Scientist: The target is a DUF1493 family protein. Its site is mostly helical, mixing hydrophobic and charged side chains.

Target sequence: MESTERLNLFLIECGLDKYVKNDSDLDIKLFHDLDFYGDVAESCIELLRDKYGVDTSYFIFEDYFPDEFPGNTQFQKVLVSLIPFLRKKHVDKSRYKPFTFNKIKCAIASGRLT

Starting 91-residue minibinder: SAIEDLLRALEANPLALSMEELRRKQAAVFLEILRFSEEELERSKEEVIRRIDAVLEKYKDPEGRVAYARAKRAKKLSQMMYDVALEMARQ

Computed backbone of the complex, before any changes:
């Protein structure tokens, strides 16, 4: 019905509702600001497609989100996953397009995620 | 314990954890298990994986896909944490 109501439901189902309290929070970036990426982020896109009827066929996930466990060894993958400072050094965030909560809201309203 | 704290949080609701809360809980687990003997690590790993697998089974339906993904990520990271700790213990 209303895109704002559907956005709130979607955010609750993804466990992201705690980050969006007012309209200025819609500019928050899932990956760049919250380190939200990988398989969990992909599952949210699939939910948008499968439950919210959003066309994701033109969406290129790898343009916005890195792979789940960056690193060359298990030791490095553990450290990068547990220490945010090390993740910032290992993953070049400038290589990825911003993915905001507003982008989700617009996708729900228009029926297409670009 | 840090282990029980993580497991109870995942068992209650994987979606209730922020990404930062999950990271902090798993970091606490890693620090705890680094003090374990090889035997303790093997027993602890088996129990942790068993309990997370039960959470995954609970959320296997499509409605639970995001909770499933969070628990699965926690499982993958936990496996790696134990494997690292085991390698260190065997030196």
């Amino acid at each position: 019905m209303e895109s704002t109501e559907r956005l709130n439901l979607f955010l609750i189902e993804c466990g992201l509702d705690k980050y969006v309290k007012n309209d200025s929070d819609l500019d928050i970036k899932l990956f760049h600001d919250l380190d939200f990426y990988g398989d969990v982020a992909e599952s949210c896109i699939e939910l948008l497609r499968d439950k919210y009827g959003v066309d994701t066929s033109y969406f290129i996930f790898e343009d916005y989100f890195p792979d789940e466990f960056p690193g060359n060894t298990q030791f490095q993958k553990v450290l990068v996953s547990l220490i945010p400072f090390l993740r910032k050094k290992h993953v070049d965030k400038s290589r990825y397009k911003p993915f905001t909560f507003n982008k989700i809201k617009c996708a729900i309203a228009s029926g297409r995620l670009t | 314990s840090a282990i029980e704290d993580l497991l109870r949080a995942l068992e209650a609701n994987p979606l209730a954890l922020s990404m930062e809360e999950l990271r902090r809980k798993q970091a606490a687990v890693f620090l705890e298990i680094l003090r374990f003997s090889e035997e303790e690590l093997e027993r602890s790993k088996e129990e942790v994986i068993r309990r997370i697998d039960a959470v995954l089974e609970k959320y296997k339906d499509p409605e639970g896909r995001v909770a499933y993904a969070r628990a699965k990520r926690a499982k993958k990271l936990s496996q790696m944490m134990y494997d690292v700790a085991l390698e260190m213990a065997r030196q």

Colleague: Every structure and outcome here is computed rather than measured. Substituted residues are the binder's, and the partners they touch are the target's.

Scientist: R65 salt-bridges to target D50, and M80 lies against F69, Q74 and K77. In the model, does R65L+M80N tighten or loosen the complex?

Colleague: It loosens the modelled complex greatly, leaving no reliable pose. Losing either the charge pair or methionine's hydrophobic packing could be responsible.

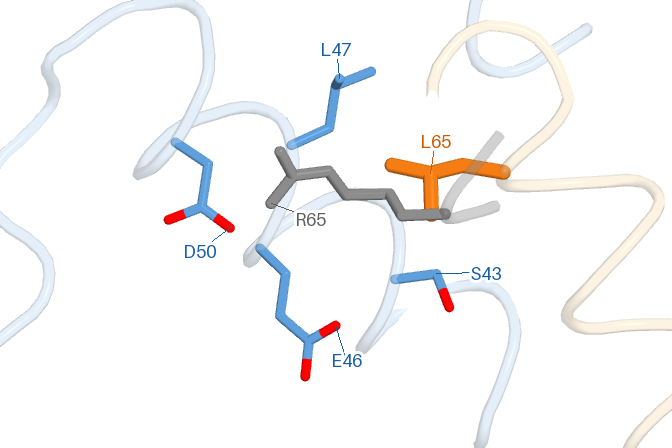
R65L is shown near target L47 and D50, with the old side chain gray, the new orange and target residues blue. Only one of the repeated predictions is pictured each time, with dashes for its possible hydrogen bonds; only those that persist from model to model count as bonds in the text.

Scientist: A69 touches target V40. Is A69P+M80L expected to enhance or reduce affinity?

Colleague: It is expected to reduce it sharply. P69 keeps V40, but L80 loses K77. Proline may also distort the binder's fourth helix, which supplies most of the interface.

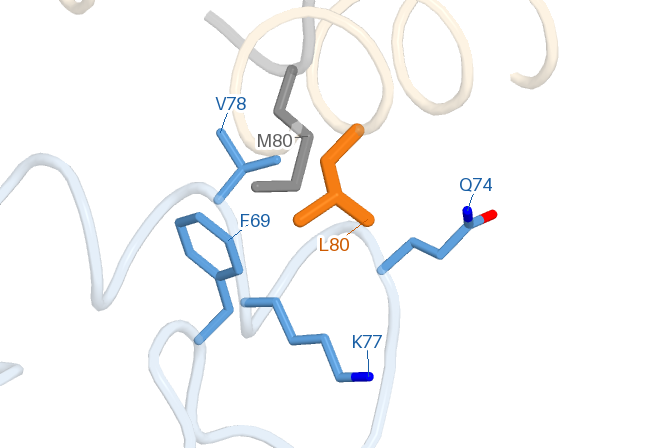
M80L is shown with target F69, Q74, K77 and V78.

Scientist: A27, on the second helix, touches target L82. Does A27W+A69N hold on as well as before?

Colleague: Yes, about as well in the prediction, so it is not adopted. W27 adds I83 and N69 adds S43, apparently without net benefit.

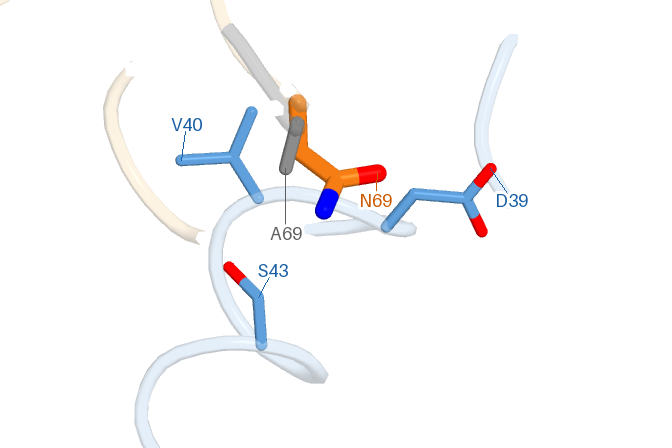
A69N is shown with target D39, V40 and S43.

Scientist: Loop residue L15 rests on target G15. With L15Y+M80W, is binding tightened or loosened?

Colleague: Much loosened, by the look of the model. Y15 shifts to E13, while W80 keeps methionine's partners. The bulky rings may fit poorly despite making contact.

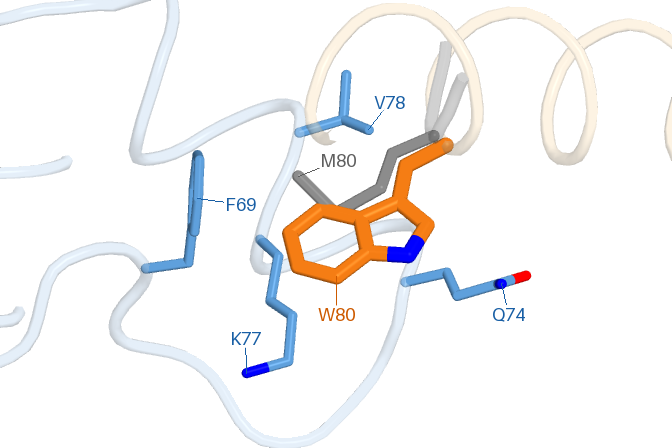
M80W is shown with target F69, Q74, K77 and V78.

Scientist: Loop residue S18 grazes target K18 and Y19. Does binding survive S18Y+M80H intact?

Colleague: No, predicted binding weakens greatly. Y18 settles against both, but H80 retains only F69, which may outweigh that gain.

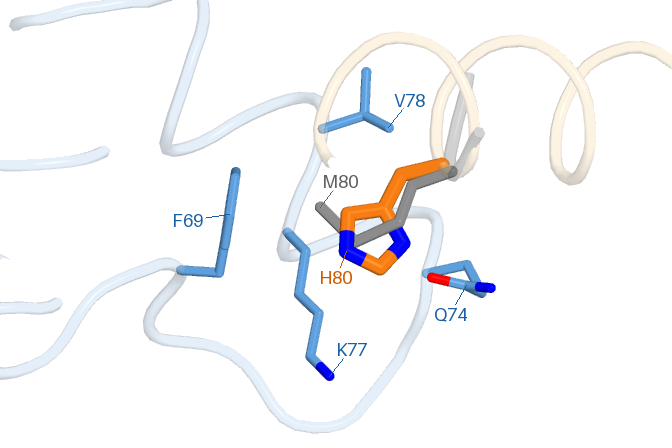
M80H is shown with target F69, Q74, K77 and V78.

Scientist: D83, on the fourth helix, only brushes target Q74. Does S18V+D83N tighten or loosen the modelled complex?

Colleague: It loosens it. V18 finds no lasting partner and N83 still brushes Q74. Binder R65 and V66 lose some packing, though the local contacts don't explain why.

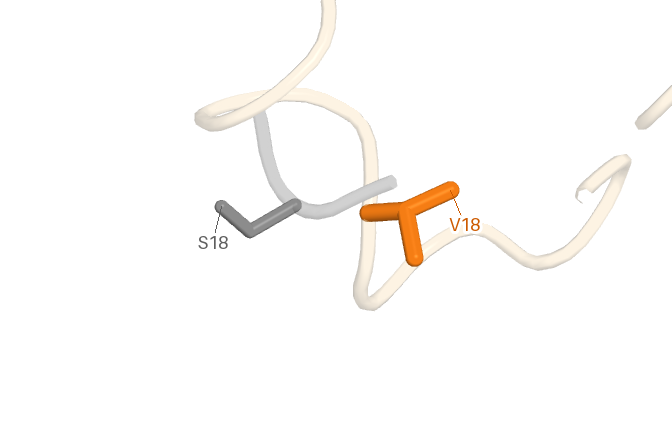
S18V is shown with the old binder laid onto the new pose and no target residue near enough to draw.

Scientist: F30, on the second helix, touches target V78 and L82, while Y68, on the fourth, has no consistent partner. Is F30M+Y68A expected to enhance or reduce affinity?

Colleague: It is expected to enhance it, making this the best design so far and the base for what follows. M30 keeps both partners, and A68 remains unengaged. Binder M19 gains target V40, and binder R73 hydrogen-bonds to E68's backbone. Smaller or more flexible side chains may let the helices settle, but neither substitution can be credited alone.

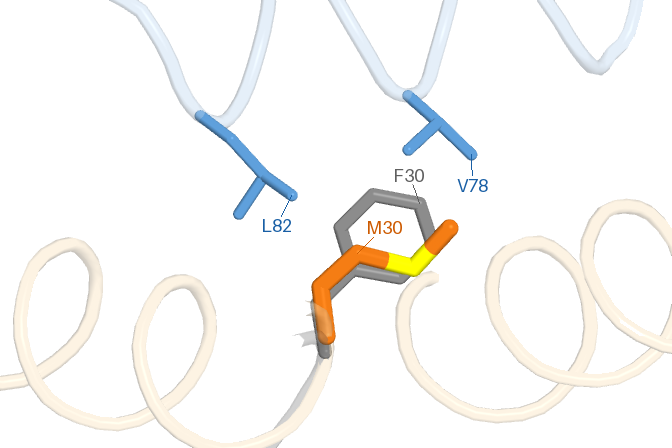
F30M is shown with target V78 and L82.

Scientist: R23, on the second helix, hydrogen-bonds to target L82's backbone, and K76, on the fourth, salt-bridges to D39. Does R23I+K76T hold on as well?

Colleague: No, it is predicted to hold less well. I23 still touches L82 and T76 touches F69, but both polar links vanish, suggesting that packing alone cannot replace them.

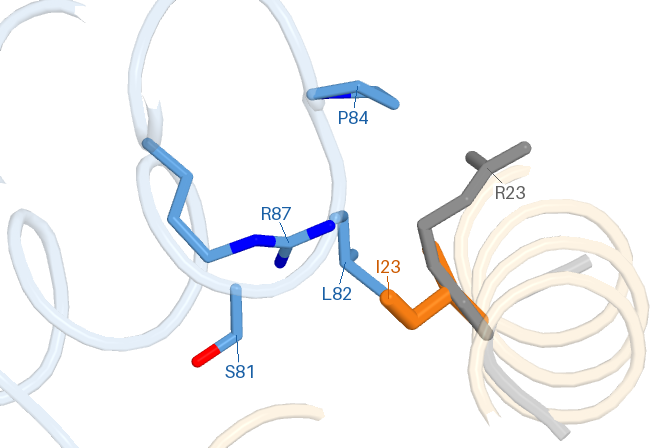
R23I is shown with target S81, L82, P84 and R87.

Scientist: M19 meets target F36 and V40, while M81 meets V78 and L82. With M19Y+M81Y, is binding tightened or loosened?

Colleague: Greatly loosened, judging by the prediction, which yields no dependable arrangement. Rigid, hydroxyl-tipped rings may not fit where flexible methionines meet these hydrophobic patches.

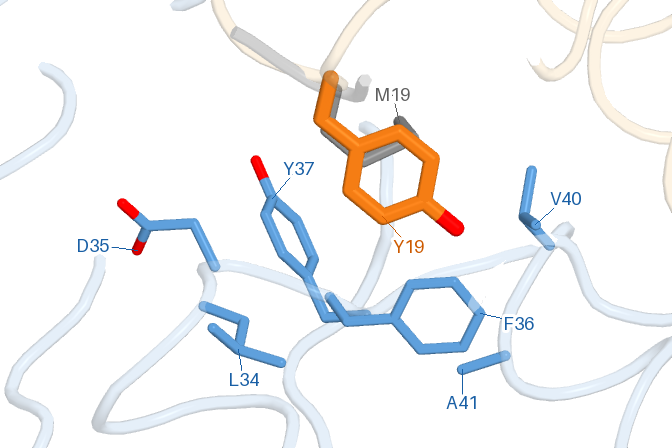
M19Y is shown with target D35, F36, Y37 and V40.

Scientist: Midway along the fourth helix, R73 salt-bridges to target E68, and L77 nestles against F69, V78 and S81. Does binding survive R73H+L77K intact?

Colleague: No, computed binding weakens severely, and the binder's placement becomes uncertain. Histidine probably cannot sustain the salt bridge, and lysine brings charge into a largely nonpolar patch.

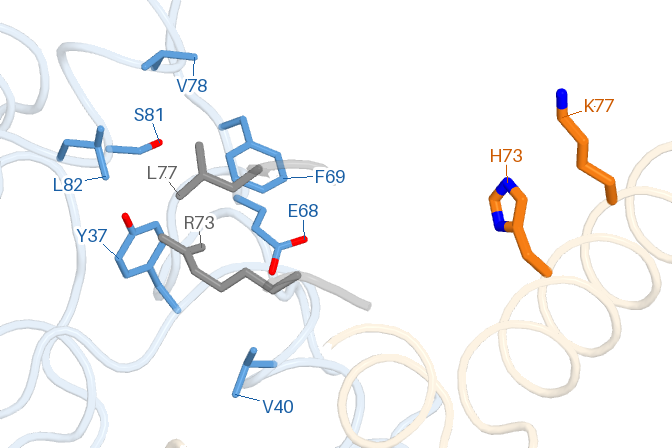
R73H+L77K is shown laid onto the earlier design's pose, near target E68, F69, V78 and S81.

Scientist: At those same positions, does R73M+L77V tighten or loosen the modelled complex?

Colleague: It loosens it greatly. M73 touches E68 without pairing charges, V77 reaches only F69, and binder R23 leaves target L82 for Y37. Hydrophobicity seems insufficient without the charge and reach.

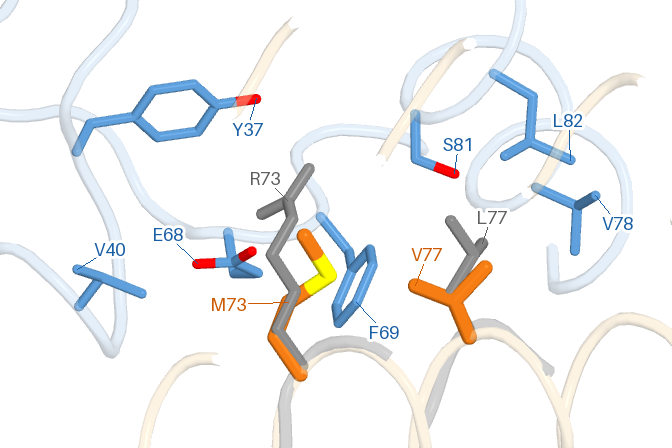
R73M+L77V is shown with target E68, F69, V78 and S81.

Scientist: Returning to L15 on target G15 and M19 on F36 and V40, is L15P+M19R expected to enhance or reduce affinity?

Colleague: A large reduction is expected. P15 disengages, and R19 turns to Y37 and salt-bridges to E68. That probably cannot repay the lost hydrophobic packing and binder R65's broken bridge to D50.

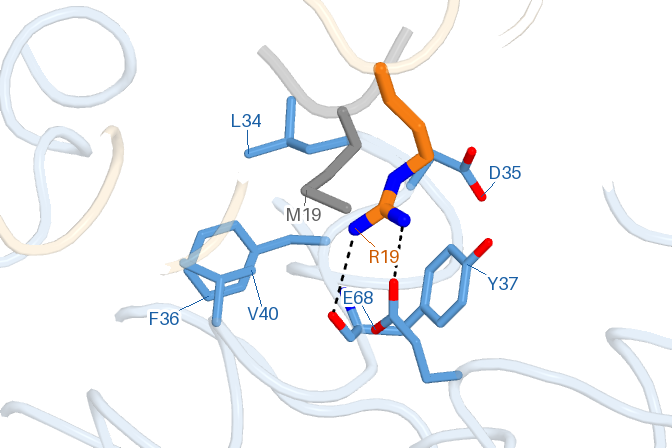
M19R is shown with target F36, Y37, V40 and E68.

Scientist: S18 skims the target, while L77 spans F69, V78 and S81. Does S18W+L77V hold on as well?

Colleague: No, far less well in the model. W18 lies against K18 and Y19, but V77 again keeps only F69. The recurrence suggests valine is too short, though it is never tested alone.

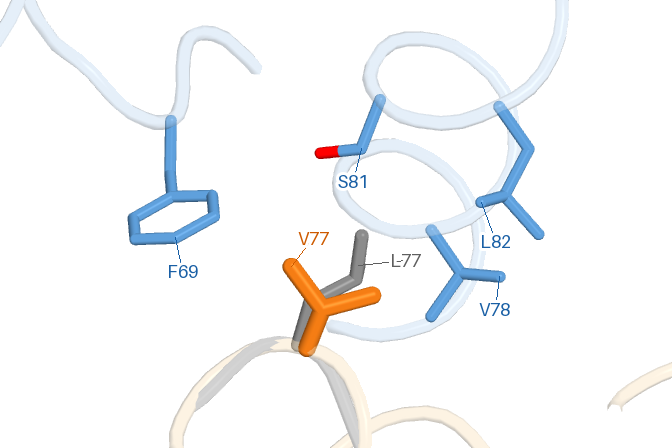
L77V is shown with target F69, V78, S81 and L82.

Scientist: L15A+M80W changes the residues facing target G15 and the F69, Q74 and K77 cluster. Is binding tightened or loosened?

Colleague: Much loosened, going by the model, and no trustworthy pose emerges. Alanine may sacrifice loop packing, while tryptophan may crowd the cluster.

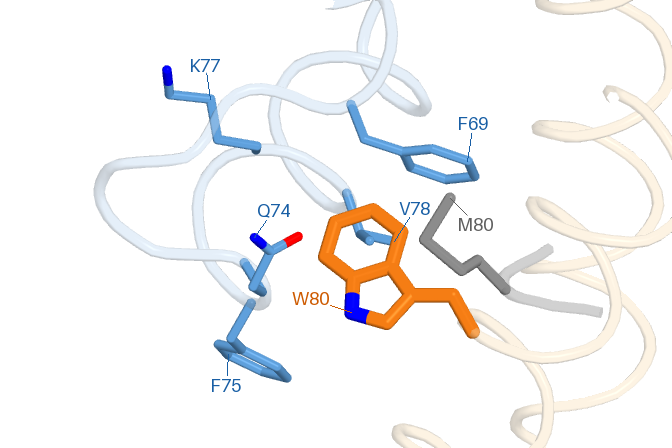
M80W is shown with target F69, Q74, F75 and K77.

Scientist: V66, on the fourth helix, sits against target C14, S43 and C44. Does binding survive V66K+M80S intact?

Colleague: No, predicted binding falls steeply, with no convincing placement. Lysine may bury a charge among uncharged neighbours, and serine probably lacks methionine's reach.

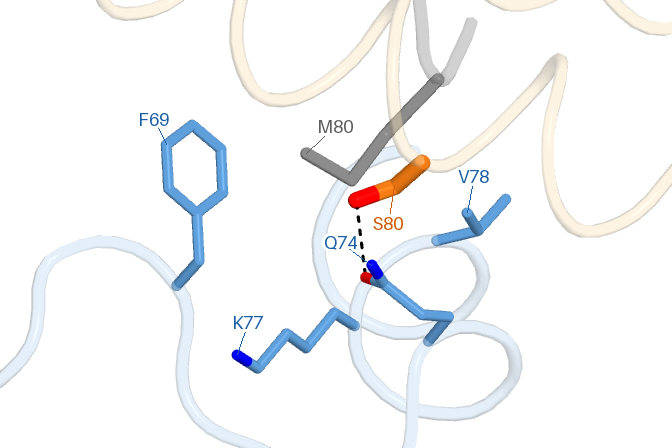
M80S is shown with target F69, Q74, K77 and V78.

Scientist: L15V+V66Y alters the contacts with target G15 and those same cysteines. Does it tighten or loosen the modelled complex?

Colleague: It loosens it greatly. V15 loses steady contact, and Y66 moves to G15, F36 and V40, suggesting the ring cannot fit valine's niche. Binder R65 also loses its salt bridge.

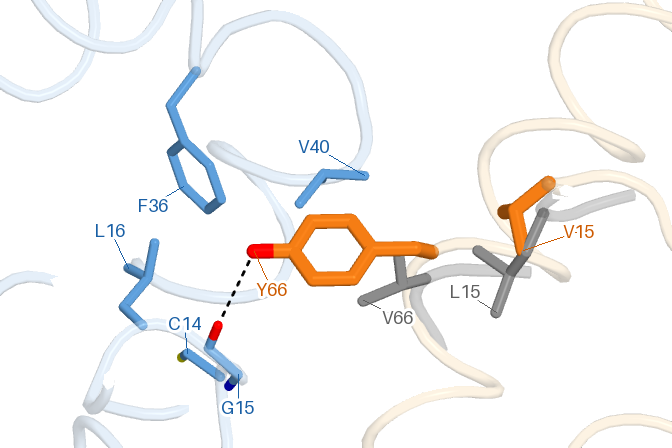
L15V+V66Y is shown near target C14, G15, F36 and V40, with the old binder laid onto the new pose.

Scientist: A27 touches target L82, while R70, on the fourth helix, touches V40 and hydrogen-bonds to C14's backbone. Is A27L+R70I expected to enhance or reduce affinity?

Colleague: It is expected to enhance it, giving a new best design so far. L27 keeps L82, and I70 keeps V40 but gives up the hydrogen bond. Binder L15 gains a backbone hydrogen bond to target K18. Branched nonpolar side chains plausibly suit L82 and V40, though their contributions cannot be separated.

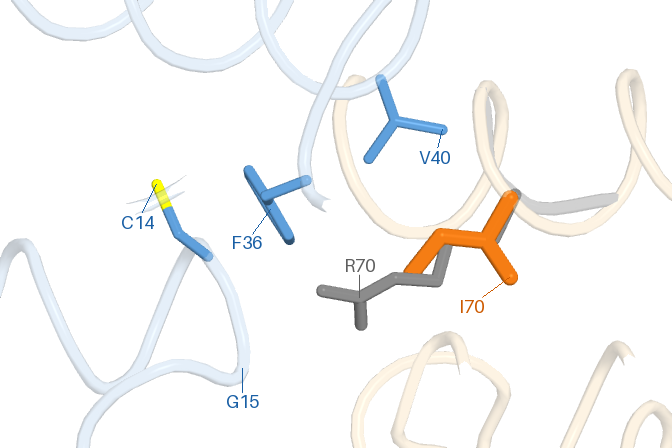
R70I is shown with target C14, G15, F36 and V40.

Scientist: Which design is best overall?

Colleague: The one carrying A27L+F30M+Y68A+R70I, predicted to bind far better than the start.

Final sequence: SAIEDLLRALEANPLALSMEELRRKQLAVMLEILRFSEEELERSKEEVIRRIDAVLEKYKDPEGRVAAAIAKRAKKLSQMMYDVALEMARQ

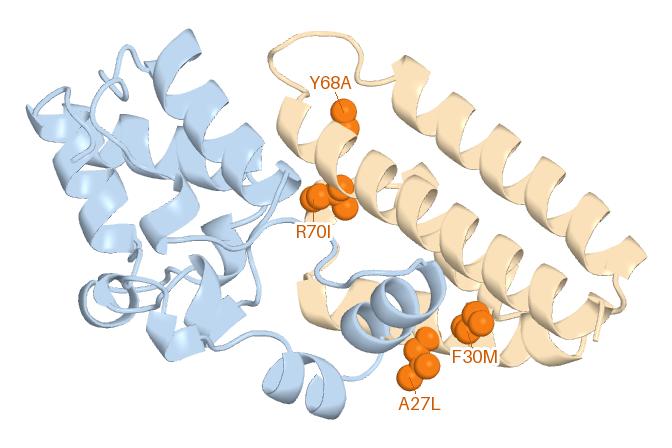
The final complex is shown with the target pale blue, the binder pale orange and substituted side chains as orange spheres.

Scientist: What does this target want from a binder?

Colleague: The predictions favor nonaromatic hydrophobic side chains: binder L77, M80 and M81 against the surface around target F69 and V78, binder L27 and M30 on L82, M19 on F36, I70 on V40, and compact V66 by the cysteines. They also favor keeping binder L15 by target G15, and long, positive side chains pairing binder R65 with D50, R73 with E68, K76 with D39, and R23 with L82's backbone.

Because substitutions come in pairs, individual preferences remain inferences. Still, the predictions argue against replacing binder M80, shortening or charging L77, putting bulk or charge at positions 19 and 66, or trading central packing for extra contacts at the rim.